Q: A tyrosine on one strand of the target sits where all three binding loops of a nanobody meet. The target is 7,8-dihydroneopterin aldolase from Fulvivirga, with this sequence: MGKITLEGLAFYSYHGYHAVERENGNHFELNITVDTDFSDAAENDDLAKTVDYEKLYAIAKTEMANTSKLLEHVVNNIGKRILKEEGVNEVEVSLSKFNPPINGECKRATVSMKFRH

The starting nanobody is: DVQLVESGGGLVQAGGSLRLSCAASGFTFSKYNMYWGRQAPGKGREWVSGIFLNRGFTAYASSVKGRFTISRDNAKNTLYLQMNNLKPEDTALYYCAKELEKGAVALGELDNAYWGQGTQVTVSS

The two are predicted to dock like this:
Amino acid sequence: MGKITLEGLAFYSYHGYHAVERENGNHFELNITVDTDFSDAAENDDLAKTVDYEKLYAIAKTEMANTSKLLEHVVNNIGKRILKEEGVNEVEVSLSKFNPPINGECKRATVSMKFRH
Amino acid sequence: DVQLVESGGGLVQAGGSLRLSCAASGFTFSKYNMYWGRQAPGKGREWVSGIFLNRGFTAYASSVKGRFTISRDNAKNTLYLQMNNLKPEDTALYYCAKELEKGAVALGELDNAYWGQGTQVTVSS
């Protein structure tokens, strides 16, 4: 059982609970890790025998384009969609919003979830 | 009738500098994220830099980070790209771009944008 990680996926998106956030947008970072058995792909140099991280990225792009109020909703949608991909046993999704609009200095707010069958 | 008119391109020696300008009209300039992209001979169009509404956040392609600086003057409806320490591989047609719809932009991708006509930058060795 191996892991495939896309780390530091950068987006400018409009997720946010406050209307001004959905108007102006914000910088986000998304991290995705899948657990999968890629032993055949590793032995035979065969993309068809592993989880294609370009497909993970395509799923992430699609879901990040759907503006949501809650980061939890975005993470839930990404994780559930990736879990449906062939060969995916477990997914961890982490989404950070930089400089969140709170009273105080904060570099980022992060929501993380794990998904398994 | 969105119009984006780029200028400031030209021929420059390696190590030199240029400042590109993009005059924008036909929309409320201050309300949109703005980008620069480029297309080198024989290559597809590449995202170069963006300047964003939230706190003036800026982002750069790794190939230009530290050498290029994006800025905007909302009073003049003008987007800028200061290009320093130019290299022959920076030779390209440079495009100004306007965000079309507020959805999501993967940093480093060129979808969902309106593009200008471009200005040529040629860096000699």

How does it hold that tyrosine?

A: That is target Tyr12, numbering each chain sequentially rather than by an antibody scheme. The binder surrounds it with Asn33 from CDR1 and Phe52, Asn54 and Phe57 from CDR2. In CDR3, Val105 and Leu107 form backbone-to-backbone hydrogen bonds with target Tyr12 and Ala10, while Glu109 and Asp111 form salt bridges with Lys61 on a target helix. Every structure and outcome here comes from computation, not experiment.

Q: Trial 1 makes the binder edits R55N and L107S. What happens?

A: The pair is expected to hurt. Originally, binder Arg55 rests against target Asn99, and binder Leu107 covers target Ala10 and Phe11. The variant cannot be placed reliably, so its contacts are unknown. Serine may be too small and polar for that hydrophobic patch, but either edit could be responsible. The starting design remains the current lead.

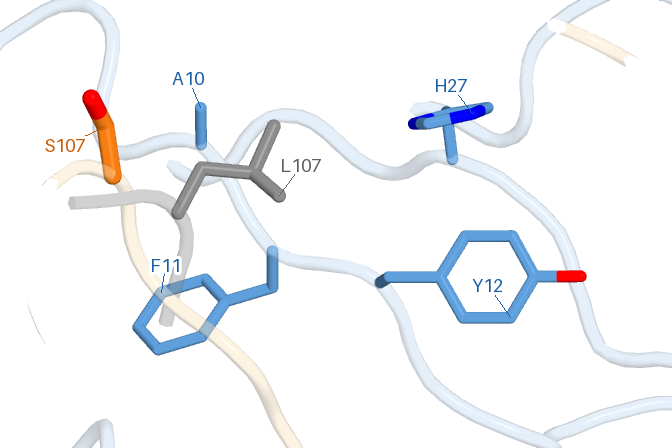
L107S, with the old side chain gray, the new one orange, and target residues including Ala10 and Phe11 blue. Dashes in these pictures mark polar contacts in a single prediction; the discussion ignores those that don't recur across predictions.

Q: What about N54Y in trial 2?

A: It makes no clear difference by the score and is not kept. Binder Asn54 hydrogen-bonds to target Asn26 and the Gly25 backbone. Tyrosine gives up those bonds, reaches target Asn99 and bonds to its backbone, apparently an even trade.

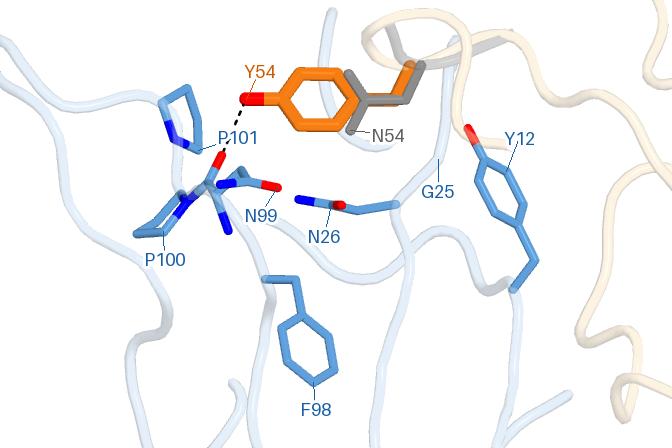
N54Y beside target Tyr12, Gly25, Asn26 and Asn99.

Q: Trial 3 combines F52L and E109Y. How does that fare?

A: It underperforms badly in silico. In the current lead, binder Phe52 lies against target Tyr12, while binder Glu109 bonds to target Tyr57 and pairs with Lys61. The variant has no dependable modelled position. Losing an aromatic contact, a charge pair or both could explain the drop.

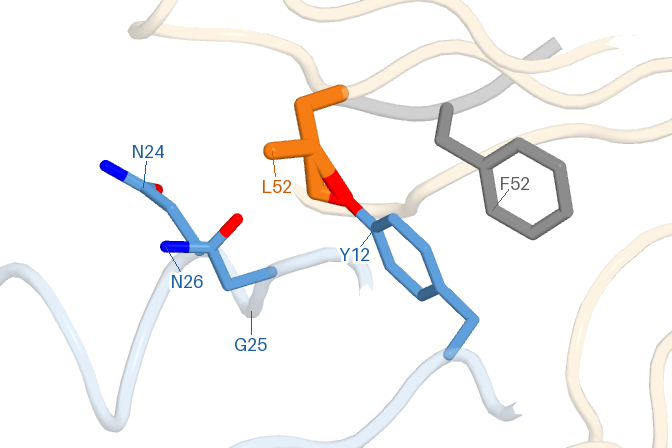
F52L with target Tyr12, Asn24 and Asn26.

Q: And G103K with L107I, both in CDR3, in trial 4?

A: Together they are predicted to improve binding, and this becomes the current lead. Binder Ile107 keeps leucine's backbone bond to target Ala10 and its contact with Ala10 and Phe11. Position 103 only grazes the target before and after. Nearby, binder Ala104 trades target Ala65 for Ser13, and binder Glu109 loses target Tyr57. Isoleucine's beta-branching may suit the strand-like pairing, but neither edit can take the credit alone.

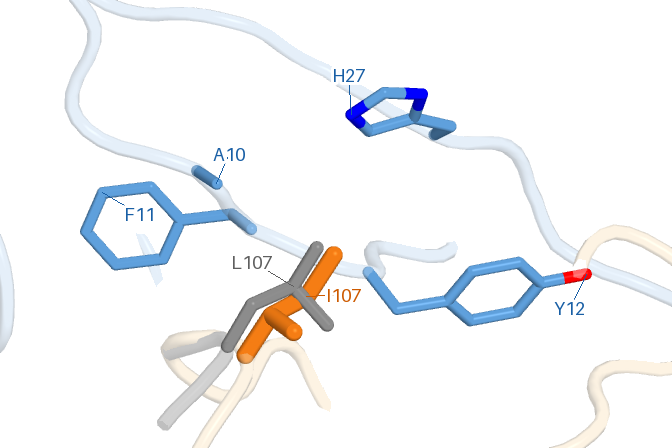
L107I next to target Ala10 and Phe11.

Q: What does N54S do in trial 5?

A: The prediction is essentially unchanged, so asparagine stays. Serine keeps the backbone bond to target Tyr12 and a hydrogen bond to Asn26, but loses the packing against Asn26 and the bond to Gly25. Those contacts seem dispensable.

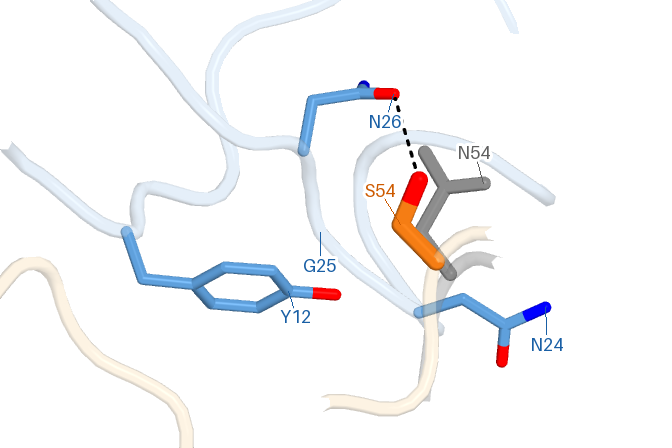
N54S near target Tyr12, Gly25 and Asn26.

Q: Trial 6 tries N54K. What is the result?

A: Lysine is predicted to stabilize the complex and joins the current lead. It still lies against target Tyr12 and Asn26, but exchanges the bonds to Gly25 and Asn26 for one to the backbone of target Asn99. Binder Arg55 loses its own contact with Asn99. A long, flexible chain ending in a charged amine plausibly suits reaching a backbone carbonyl there.

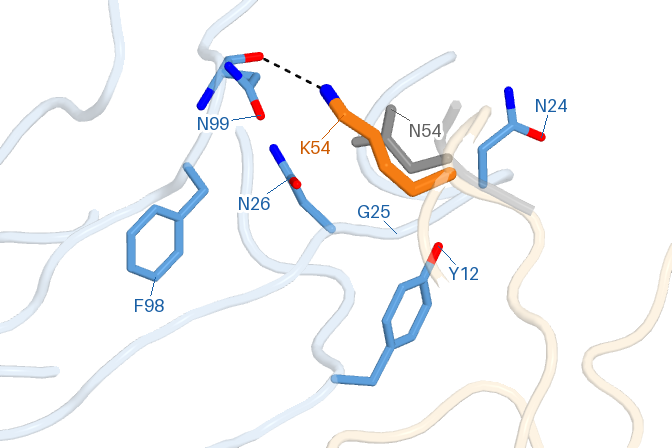
N54K among target Tyr12, Asn26 and Asn99.

Q: How about E109D in trial 7?

A: It comes out level in silico and is not adopted. Binder Glu109 forms a salt bridge with target Lys61, whereas the shorter aspartate has no lasting contact. That suggests this bridge adds little, as is common for charge pairs near solvent.

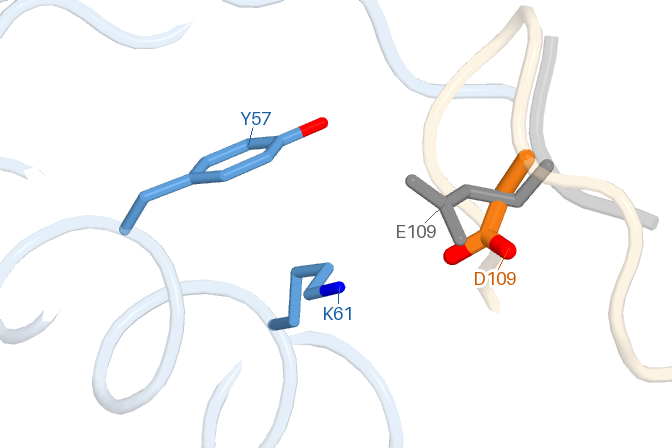
E109D with target Tyr57 and Lys61.

Q: Trial 8 is K54T. How does it compare?

A: It is inferior by the score. Threonine retains the backbone bond to target Tyr12 and still touches Tyr12 and Asn26, but the bond to Asn99 is gone. It is probably too short to reach that loop, and lysine stays.

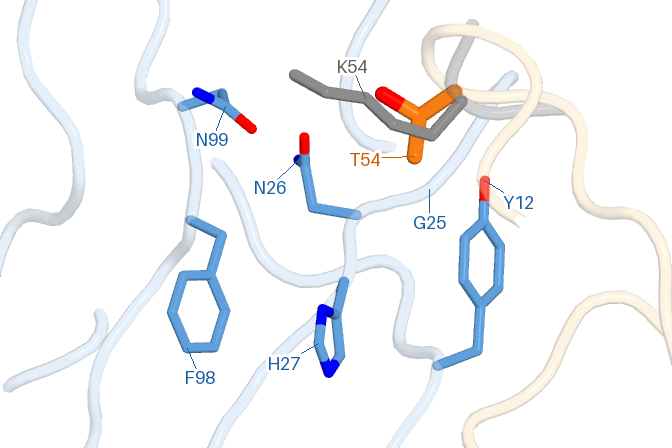
K54T beside target Tyr12, Asn26 and Asn99.

Q: What follows from A104L in trial 9?

A: The edit is predicted to impair binding. Binder Ala104, in CDR3, touches target Ser13 and Met64. Leucine leaves Ser13 and spreads over Phe11, Lys61, Met64 and Ala65, while binder Glu109 regains its bond to target Tyr57. These added contacts do not explain the loss, though bulk between the target's strand and helix might strain the loop.

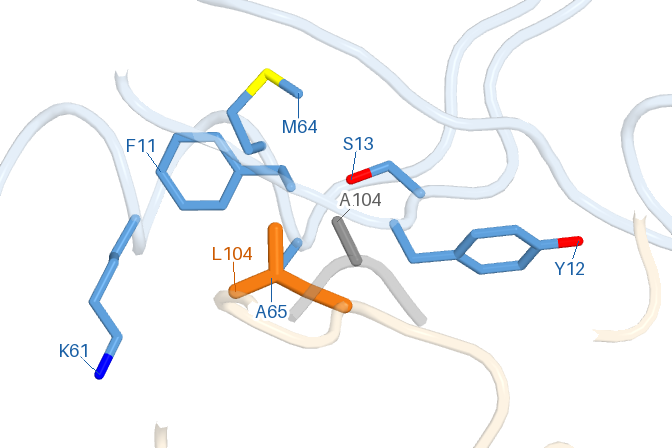
A104L with target Phe11, Ser13, Lys61, Met64 and Ala65.

Q: And A104G in trial 10?

A: Glycine outperforms alanine in silico and enters the current lead. It gives up the packing against target Ser13 and Met64 and merely brushes the surface. With no new contact to account for the gain, one inference is that extra room or backbone freedom lets neighbouring residues settle along the target strand.

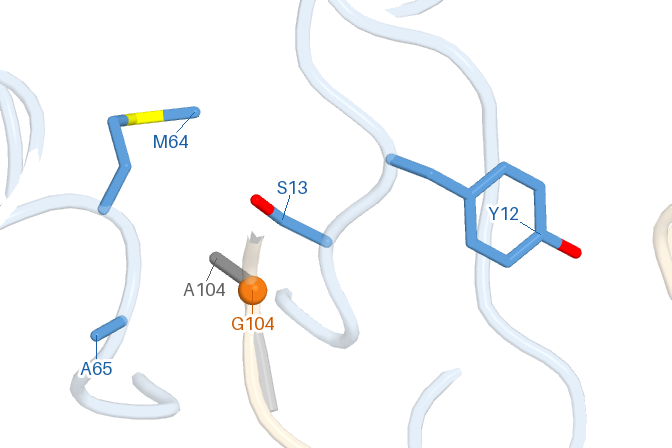
A104G near target Ser13, Met64 and Ala65.

Q: Trial 11 makes I107V. Does anything change?

A: The two are roughly tied by the score, and isoleucine is retained. Valine makes the same backbone bond to target Ala10 and covers Ala10 and Phe11. A slightly smaller hydrophobic side chain appears sufficient.

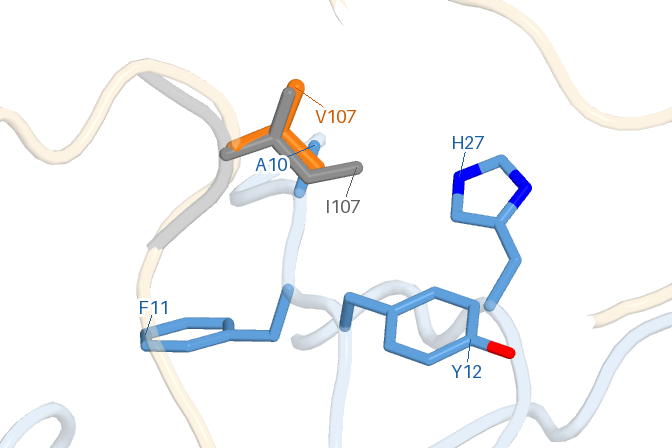
I107V alongside target Ala10 and Phe11.

Q: What about F52M with I107N in trial 12?

A: They are predicted to destabilize the complex greatly. Binder Met52 still touches target Tyr12, although binder Asn33 no longer does. Binder Asn107 keeps its hold on target Ala10 but loses Phe11, and binder Lys54 gains a bond to the backbone of target Phe98. A polar amide is a poor partner for a phenyl ring, but removing the aromatic ring at 52 may matter too.

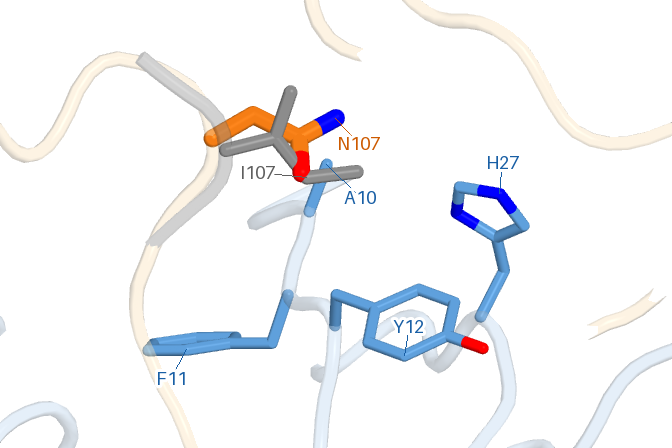
I107N with target Ala10, Phe11 and Tyr12.

Q: Trial 13 pairs K102R with G104R. How does it go?

A: This variant is far inferior by the score. Binder Arg102 preserves lysine's contact with target Tyr14 and its bond to the Glu23 backbone, and adds packing against Glu23. Binder Arg104 hardly engages the target, and binder Lys54 again picks up target Phe98. The contacts show no obvious cause. Bulk at 104 is a suspect, given the leucine result, but the edits are not separated.

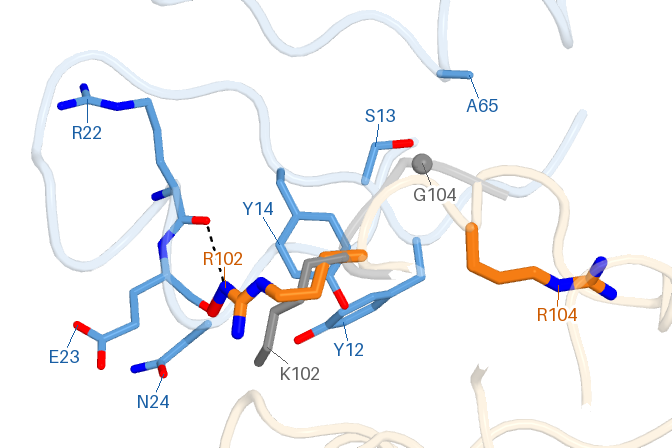
G104R and K102R with target Ser13, Tyr14 and Glu23.

Q: What do F52I and K103W do in trial 14?

A: They are expected to hurt severely. In the current lead, binder Phe52 meets target Tyr12 and binder Lys103 only skims the surface. No trustworthy arrangement emerges for the variant. Every trial replacing Phe52 so far shows a large drop, which hints that its ring matters, but each carries a second edit.

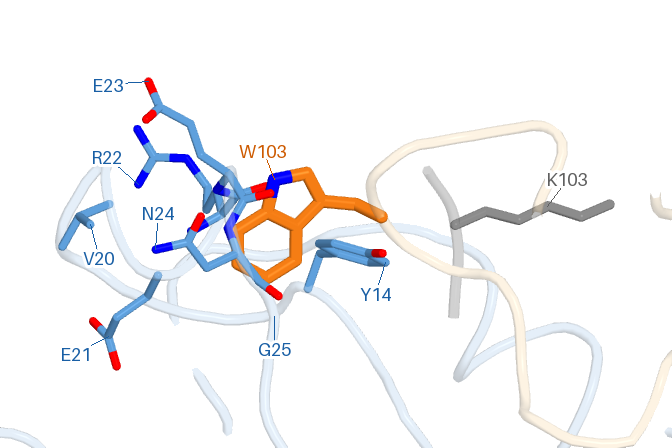
K103W laid onto the earlier design's pose, near target Tyr14, Glu23 and Asn24.

Q: Trial 15 is G104H alone. What is predicted?

A: Histidine is predicted to impair binding sharply. Unlike glycine, it makes extensive contact, touching target Ser13, Tyr14, His15, Met64, Ala65 and Thr67 and forming hydrogen bonds among them. Meanwhile, binder Asn33 loses target Tyr12. Accommodating the ring may disturb the central grip, so more contacts need not mean a better design.

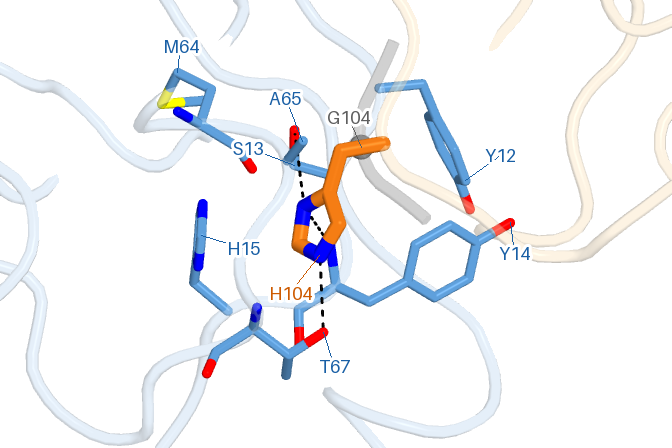
G104H amid target Ser13, Tyr14, His15, Met64 and Thr67.

Q: How does K54Y fare in trial 16?

A: It is on a par with the current lead in silico, and lysine remains. Tyrosine keeps the backbone bond to target Tyr12 and the bond to the Asn99 backbone. It loses a hydrogen bond to Asn26 and shifts some packing from Tyr12 to Asn99. Reaching Asn99 may be useful, but tyrosine also ties with asparagine in trial 2, so that reach does not guarantee a gain.

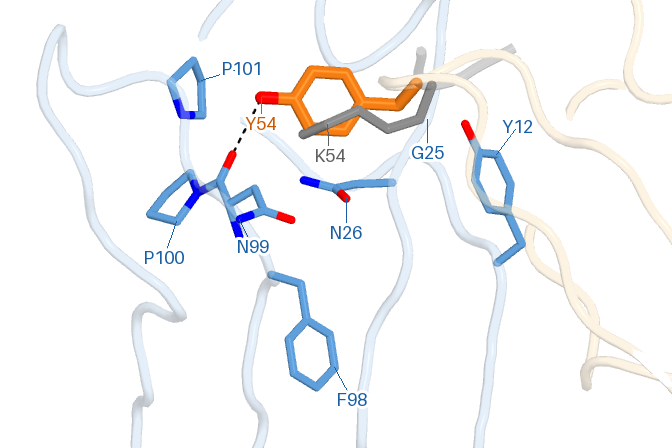
K54Y next to target Tyr12, Asn26 and Asn99.

Q: Trial 17 brings E99Q and I107L. What is their effect?

A: They are expected neither to help nor to hurt, and are not carried forward. Binder Gln99, in CDR3, bonds to target Tyr14 as glutamate does, suggesting the charge is unnecessary. Binder Leu107 retains the contacts with target Ala10 and Phe11. Binder Asn33 loses target Tyr12 here too, so that loss alone is unlikely to explain the earlier drops.

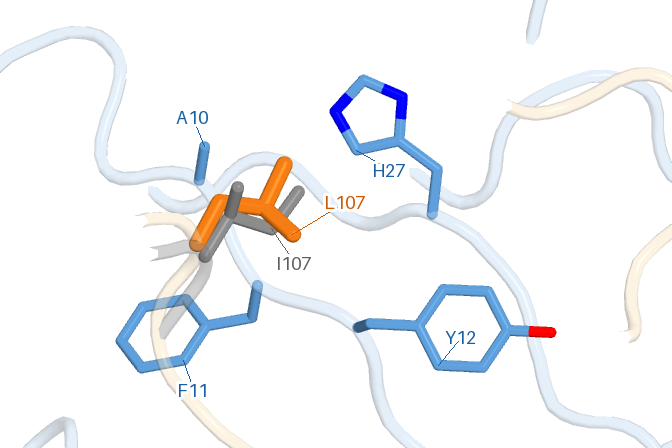
I107L beside target Ala10 and Phe11.

Q: And G104Y in trial 18?

A: It underperforms by a wide margin in silico. Where glycine makes only glancing contact, tyrosine presses against target Phe11 and Ala65. As with leucine and histidine, fitting a large side chain here seems to cost more than its contacts return.

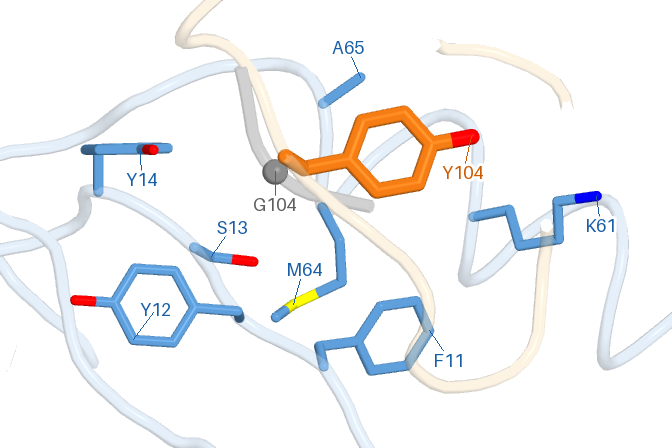
G104Y with target Phe11, Met64 and Ala65.

Q: Which design is best overall?

A: The one from trial 10, carrying N54K, G103K, A104G and L107I. It is far superior to the start by the score, and its interface is predicted with confidence. Its sequence is: DVQLVESGGGLVQAGGSLRLSCAASGFTFSKYNMYWGRQAPGKGREWVSGIFLKRGFTAYASSVKGRFTISRDNAKNTLYLQMNNLKPEDTALYYCAKELEKKGVAIGELDNAYWGQGTQVTVSS

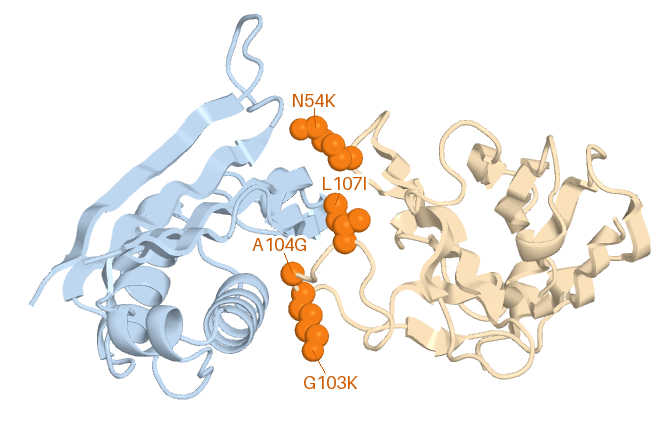
The whole final complex, with the target pale blue, the binder pale orange and the side chains that differ from the start as orange spheres.

Q: So what does this target want from a binder?

A: The predictions favor a grip on the target stretch from Ala10 to Tyr14. Binder Val105 and Ile107 pair with its backbone, Ala106 rests on target Phe11, and binder Asn33, Phe52 and Phe57 enclose target Tyr12. Target Tyr14 takes hydrogen bonds from binder Asn33 and Glu99, with binder Lys102 alongside.

At binder position 107 they favor a hydrophobic side chain, with isoleucine, valine and leucine all serviceable. At 54, lysine reaching the target's Asn99 backbone is preferred, with tyrosine comparable and threonine worse. At 104 they favor glycine, and bulk there is the clearest thing to avoid. Replacing Phe52 or making 107 polar also looks risky, although that evidence comes only from paired edits. The salt bridge from binder Glu109 appears optional.